Mutating a nanobody against Paenibacillus DsrE

The surface this nanobody covered on the sulfur reduction protein DsrE from Paenibacillus was a largely helical patch. Leucines, a phenylalanine and a histidine lay alongside a glycine and an arginine, with acidic residues in the adjoining loops. All structures and outcomes here were computed predictions, not experimental results.

Target sequence: MKKIAIIVHASEAELGRALHSLLYAKELHEAGHEVKVFFDGAGTVWVKKFEDPASDFNPLYKAVKNLGLIAGVCEYCAHAFGVKDEVRASGLTTIGERDGHLSVAQFIADDYQIMTL

Starting nanobody: QVQLVESGGGSVQAGGSLRLSCAASGNVRSLYVMGWFRQGPGKEREGVASILLKYDLPYYTDSVKGRFTISQDNAKNTIYLQMNSLKPEDTAMYFCAGALDPDAISLKPEDYDYWGRGTQVTVSS

At the start, the binder's CDR2 rested L52 on target H20, Y55 on target L23, L57 on target L19 and F57, and Y59 on target D56 and F57. Framework residues Y60 and K65 held target D56 through a backbone hydrogen bond and a salt bridge, respectively. In CDR3, P102, D103, I105 and S106 covered the target between E14 and H20. Each candidate was made from the best design so far, the working design, and mutated positions always refer to the binder.

The first candidate carried Y to V at position 55, P to Q at 102, D to E at 103 and I to L at 105. Set against the starting design, its predicted binding was far inferior. D103 had hydrogen bonded to the backbone of target G16 and R17 and formed a salt bridge with R17. A longer glutamate may have spoiled that fit, but the candidate had no reliable pose to confirm it.

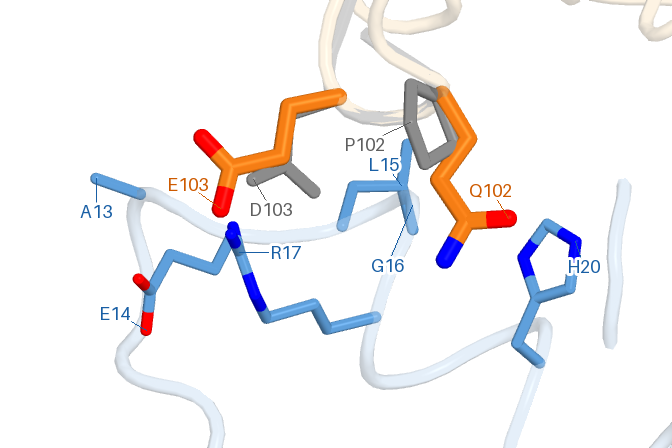
D to E at 103 and P to Q at 102 overlaid near target G16, R17 and H20, with old side chains gray, new ones orange and target residues blue. The close-ups each come from a single predicted structure, whose polar contacts are dashed; a bond that most other predictions lack is treated as absent in the text.

Next came Y to H at position 55, P to R at 58 and P to I at 102. Of this candidate and the working design, neither was predicted to bind better, so the mutations were dropped. H55 lay on target L23 as tyrosine had, and R58 only grazed target D56 and F57, like the proline. I102 added target R17 to the existing G16 and H20 contacts, without a net gain for the set.

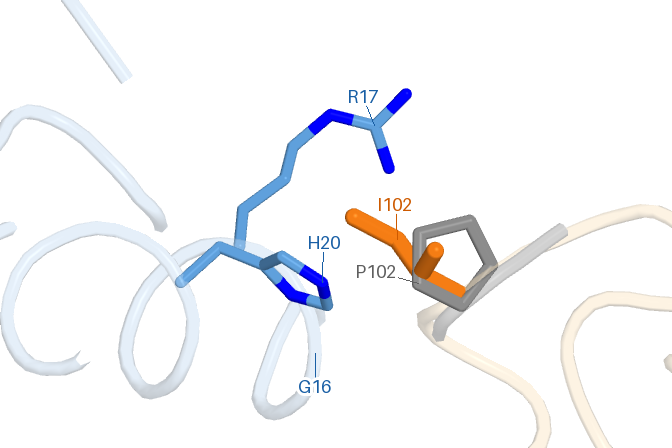
P to I at 102 beside target G16, R17 and H20.

With P to D at position 58 and Y to F at 59, the computed verdict was a large impairment. Y59 had leaned on target D56 and F57, and the candidate could not be placed with confidence. A new carboxylate near target D56 may have been repelled, though the lost hydroxyl could also have mattered.

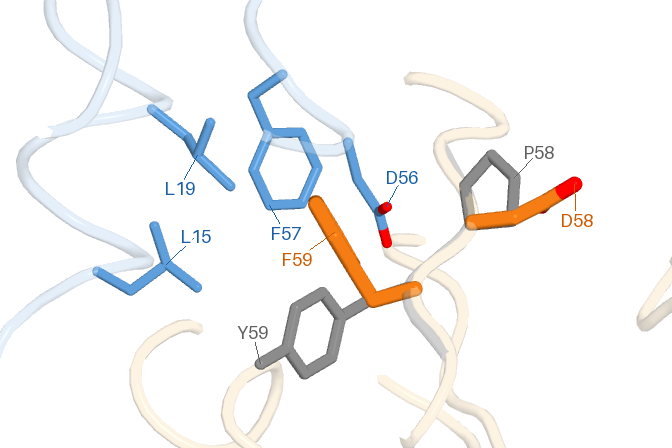
Y to F at 59 and P to D at 58 overlaid near target D56 and F57.

Adding L to R at position 53, D to E at 103, I to F at 105 and D to G at 111 was expected to make binding much weaker. No convincing complex emerged. L53 and D111 had made no consistent target contact, so suspicion fell on disturbing D103's hydrogen bonds or forcing a ring into I105's place against target L15 and L19.

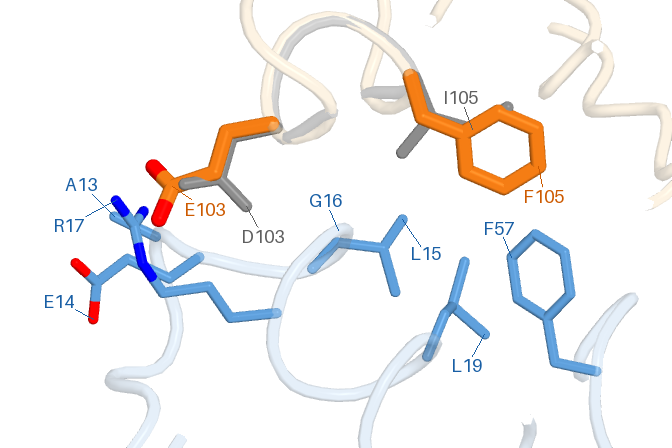
D to E at 103 and I to F at 105 overlaid near target L15, G16, R17 and L19.

A candidate with Y to H at position 55, P to R at 58, Y to K at 59 and K to R at 108 was compared with the working design, and its modelled binding was superior. Where K108 had only brushed target A13, R108 hydrogen bonded to its backbone, a job that suits arginine's guanidinium group. K59 kept the packing on target F57 but not on D56, although its positive charge may have suited that acidic neighborhood. H55 and R58 kept their predecessors' contacts, while binder L57 gained target L23 and binder S106 eased off target L15. The mutations at 55 and 58 had appeared earlier in a neutral set, which pointed toward 59 or 108 without isolating either. All four were carried forward.

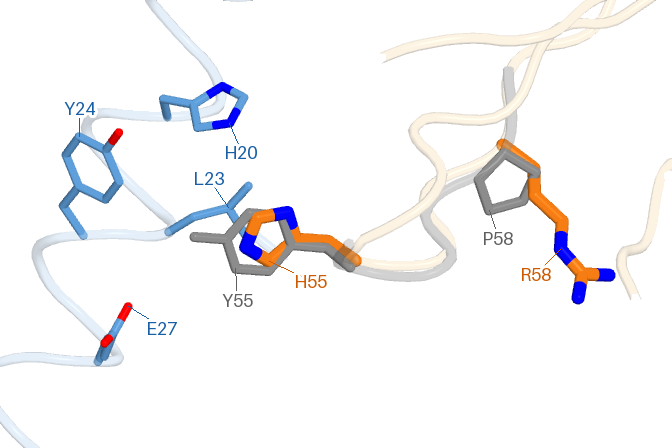
Y to H at 55 and P to R at 58, with target H20, L23, Y24 and E27.

Between the new working design and a candidate with Y to D at position 32, K to S at 59 and D to G at 103, the working design was predicted to bind far better. The candidate's placement was uncertain. Glycine had no side chain to hydrogen bond with the backbone of target G16 and R17, and serine was probably too short to replace K59 on target F57.

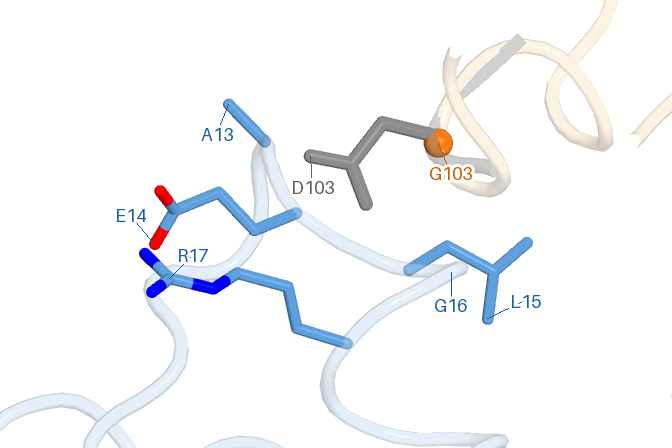
D to G at 103 overlaid near target E14, G16 and R17.

For L to G at position 52 with I to L at 105, the prediction was severe impairment. Glycine removed the side chain that had covered target H20, and leucine branches differently from the isoleucine that had fitted target L15 and L19. Either could explain why no dependable pose was found.

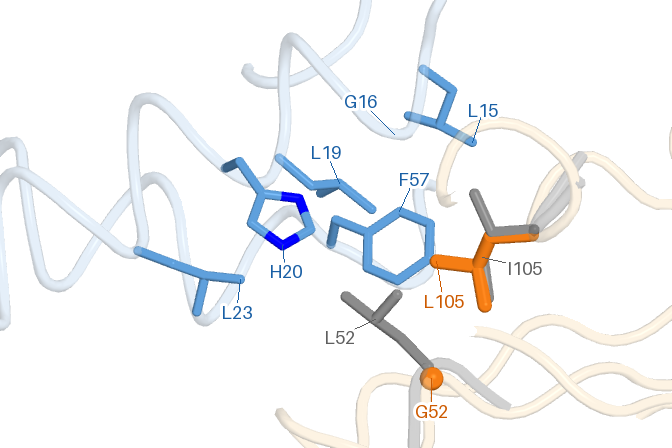
I to L at 105 and L to G at 52 overlaid near target L15, L19 and H20.

Introducing Y to R at position 32, L to I at 52, S to E at 106 and R to K at 108 was predicted to weaken binding greatly. The new contacts could not be trusted. Plausibly, glutamate was unwelcome beside the nonpolar target L15, or lysine could not reproduce R108's hydrogen bond to target A13.

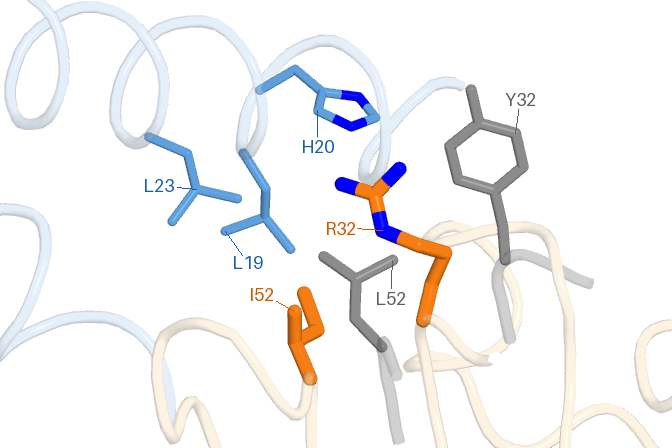
L to I at 52 and Y to R at 32, with target L19, H20 and L23.

The next candidate combined P to I at position 102 with S to A at 106, and against the working design its computed binding was superior. I102 again reached target R17 as well as G16 and H20. A106 settled against target L15, which serine had only skimmed, and a methyl group is a natural partner for leucine. Because I102 had earlier been part of a neutral set, the gain may have depended on alanine or on the changed background. Both mutations were kept.

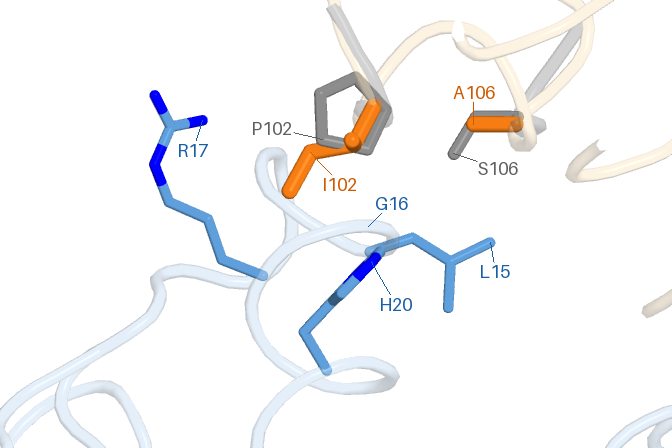
P to I at 102 and S to A at 106 beside target L15, G16, R17 and H20.

Of the working design and a candidate with H to Y at position 55 and A to I at 106, the better predicted binder was by far the working design. The candidate lacked a credible pose. Tyrosine had sat on target L23 in the starting design, so the likelier problem was isoleucine crowding target L15.

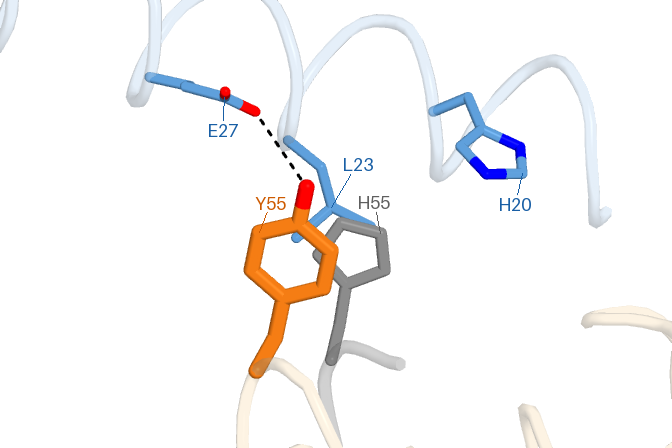
H to Y at 55, with target H20, L23 and E27.

When H to S at position 55, L to H at 57, D to Y at 101 and R to G at 108 were introduced, the modelled verdict was a large impairment. H55 and L57 had both covered target L23, L57 had also met target F57, and R108 had held target A13. Smaller or more polar replacements probably gave up much of this, though no clear binding mode remained to inspect.

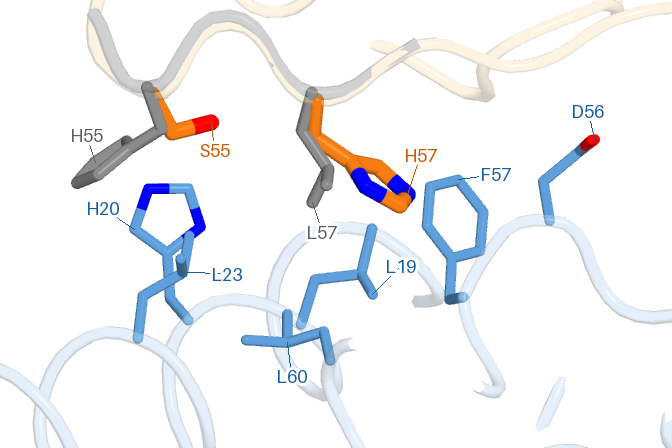
L to H at 57 and H to S at 55 overlaid near target L19, L23 and F57.

Adding Y to K at position 32, A to S at 99 and Y to F at 112 was expected to make binding tighter. None of these positions touched the target consistently before or after, so the contacts did not explain the gain. All three entered the working design.

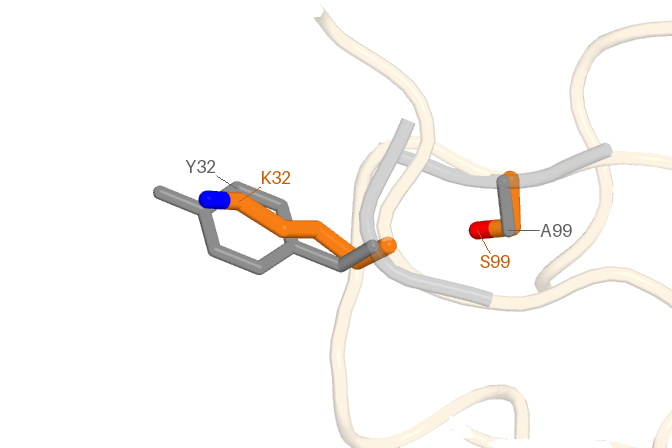
Y to K at 32 and A to S at 99, with no target residue near enough to draw.

Set against that design, a candidate with L to I at position 52 and I to D at 105 had far inferior predicted binding. It found no well-defined position on the target. Burying a carboxylate against target L15 and L19 would be costly, and the altered branching at 52 may also have fitted target H20 poorly.

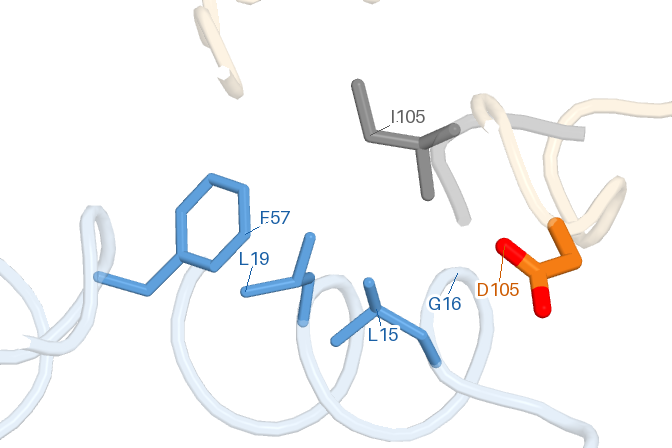
I to D at 105 overlaid near target L15 and L19.

Another candidate carried L to N at position 52, I to H at 102 and A to V at 106, and of the two, the working design was computed to bind much better. With no reliable complex, the cause was open. More polar groups had replaced the aliphatic side chains on target H20, and valine added bulk beside target L15.

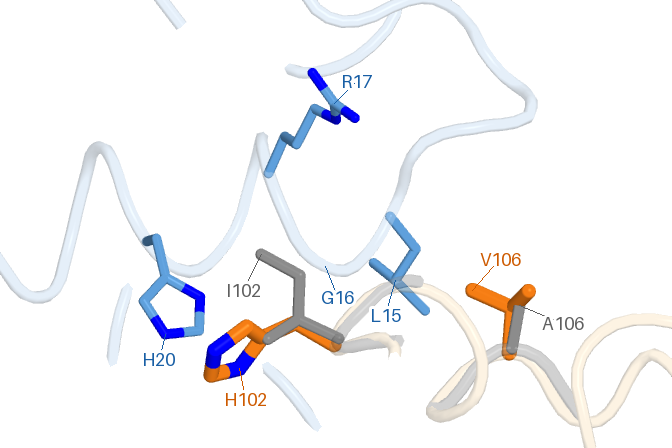
I to H at 102 and A to V at 106 overlaid near target L15, R17 and H20.

With D to L at position 103 and I to W at 105, the predicted verdict was heavy impairment. Leucine could make neither D103's hydrogen bonds nor its salt bridge to target R17, and tryptophan was probably too large for the space by target L15 and L19. The pose was left unresolved.

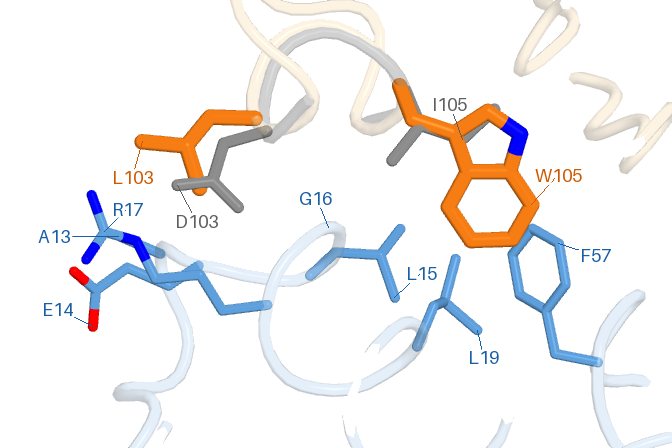
D to L at 103 and I to W at 105 overlaid near target L15, G16, R17 and L19.

Introducing L to Q at position 52, I to R at 102 and R to K at 108 was expected to make binding far weaker. I102 had lain against target R17, so arginine there risked charge repulsion, while the other mutations put contacts with target H20 and A13 at risk. No trustworthy structure separated these possibilities.

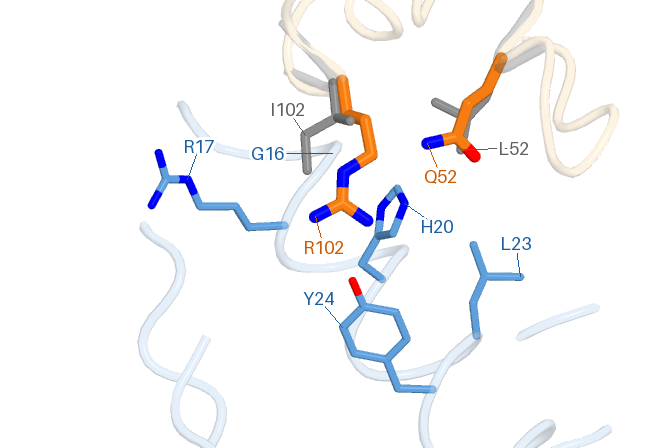
I to R at 102 and L to Q at 52 overlaid near target G16, R17 and H20.

A candidate with L to P at position 57, R to G at 58 and I to V at 105 was weighed against the working design, and its modelled binding was far inferior. L57 had rested on target L23, and I105 on target L15 and L19. Proline followed by glycine may have reshaped CDR2, and valine offered less packing surface, but the candidate's contacts were uncertain.

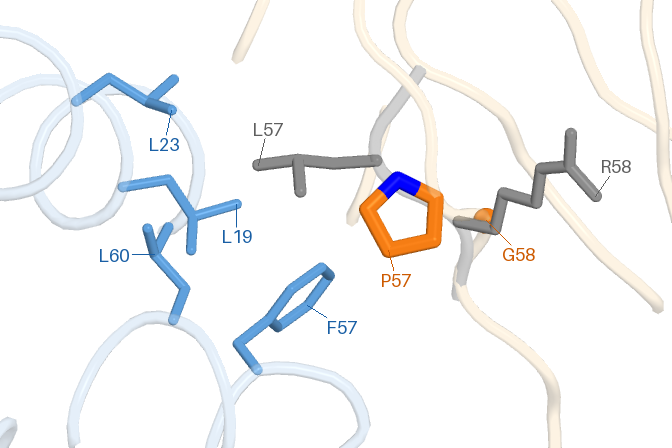
L to P at 57 and R to G at 58 overlaid near target L19, L23 and F57.

The best design overall therefore carried K32, H55, R58, K59, S99, I102, A106, R108 and F112. It was predicted to bind far better than the start, with a confidently modelled interface.

Final nanobody: QVQLVESGGGSVQAGGSLRLSCAASGNVRSLKVMGWFRQGPGKEREGVASILLKHDLRKYTDSVKGRFTISQDNAKNTIYLQMNSLKPEDTAMYFCAGSLDIDAIALRPEDFDYWGRGTQVTVSS

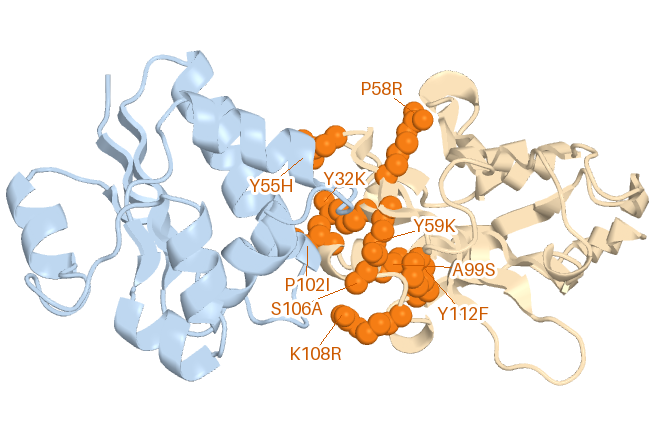
The final complex, with the target pale blue, the binder pale orange and side chains that differ from the start as orange spheres.

In CDR3, the predictions favored aspartate at 103 against the backbone of target G16 and R17 and the charge of R17, despite the nearby target E14. Around it they favored closely sized nonpolar side chains: isoleucine at 102 on target G16, R17 and H20, isoleucine at 105 on target L15 and L19, and alanine at 106 on target L15. Arginine at 108 added a hydrogen bond to target A13. In CDR2, the favored arrangement put L52 on target H20, H55 and L57 on target L23, and K59 on target F57. The unmutated framework Y60 and K65 held target D56, with K65 also reaching the backbone of target A54.

The predictions disfavored every candidate that replaced L52, D103 or I105, even conservatively, put a polar or charged residue at 102, or made 106 larger than serine. Those mutations always came with others, so they are warnings rather than rules for single residues.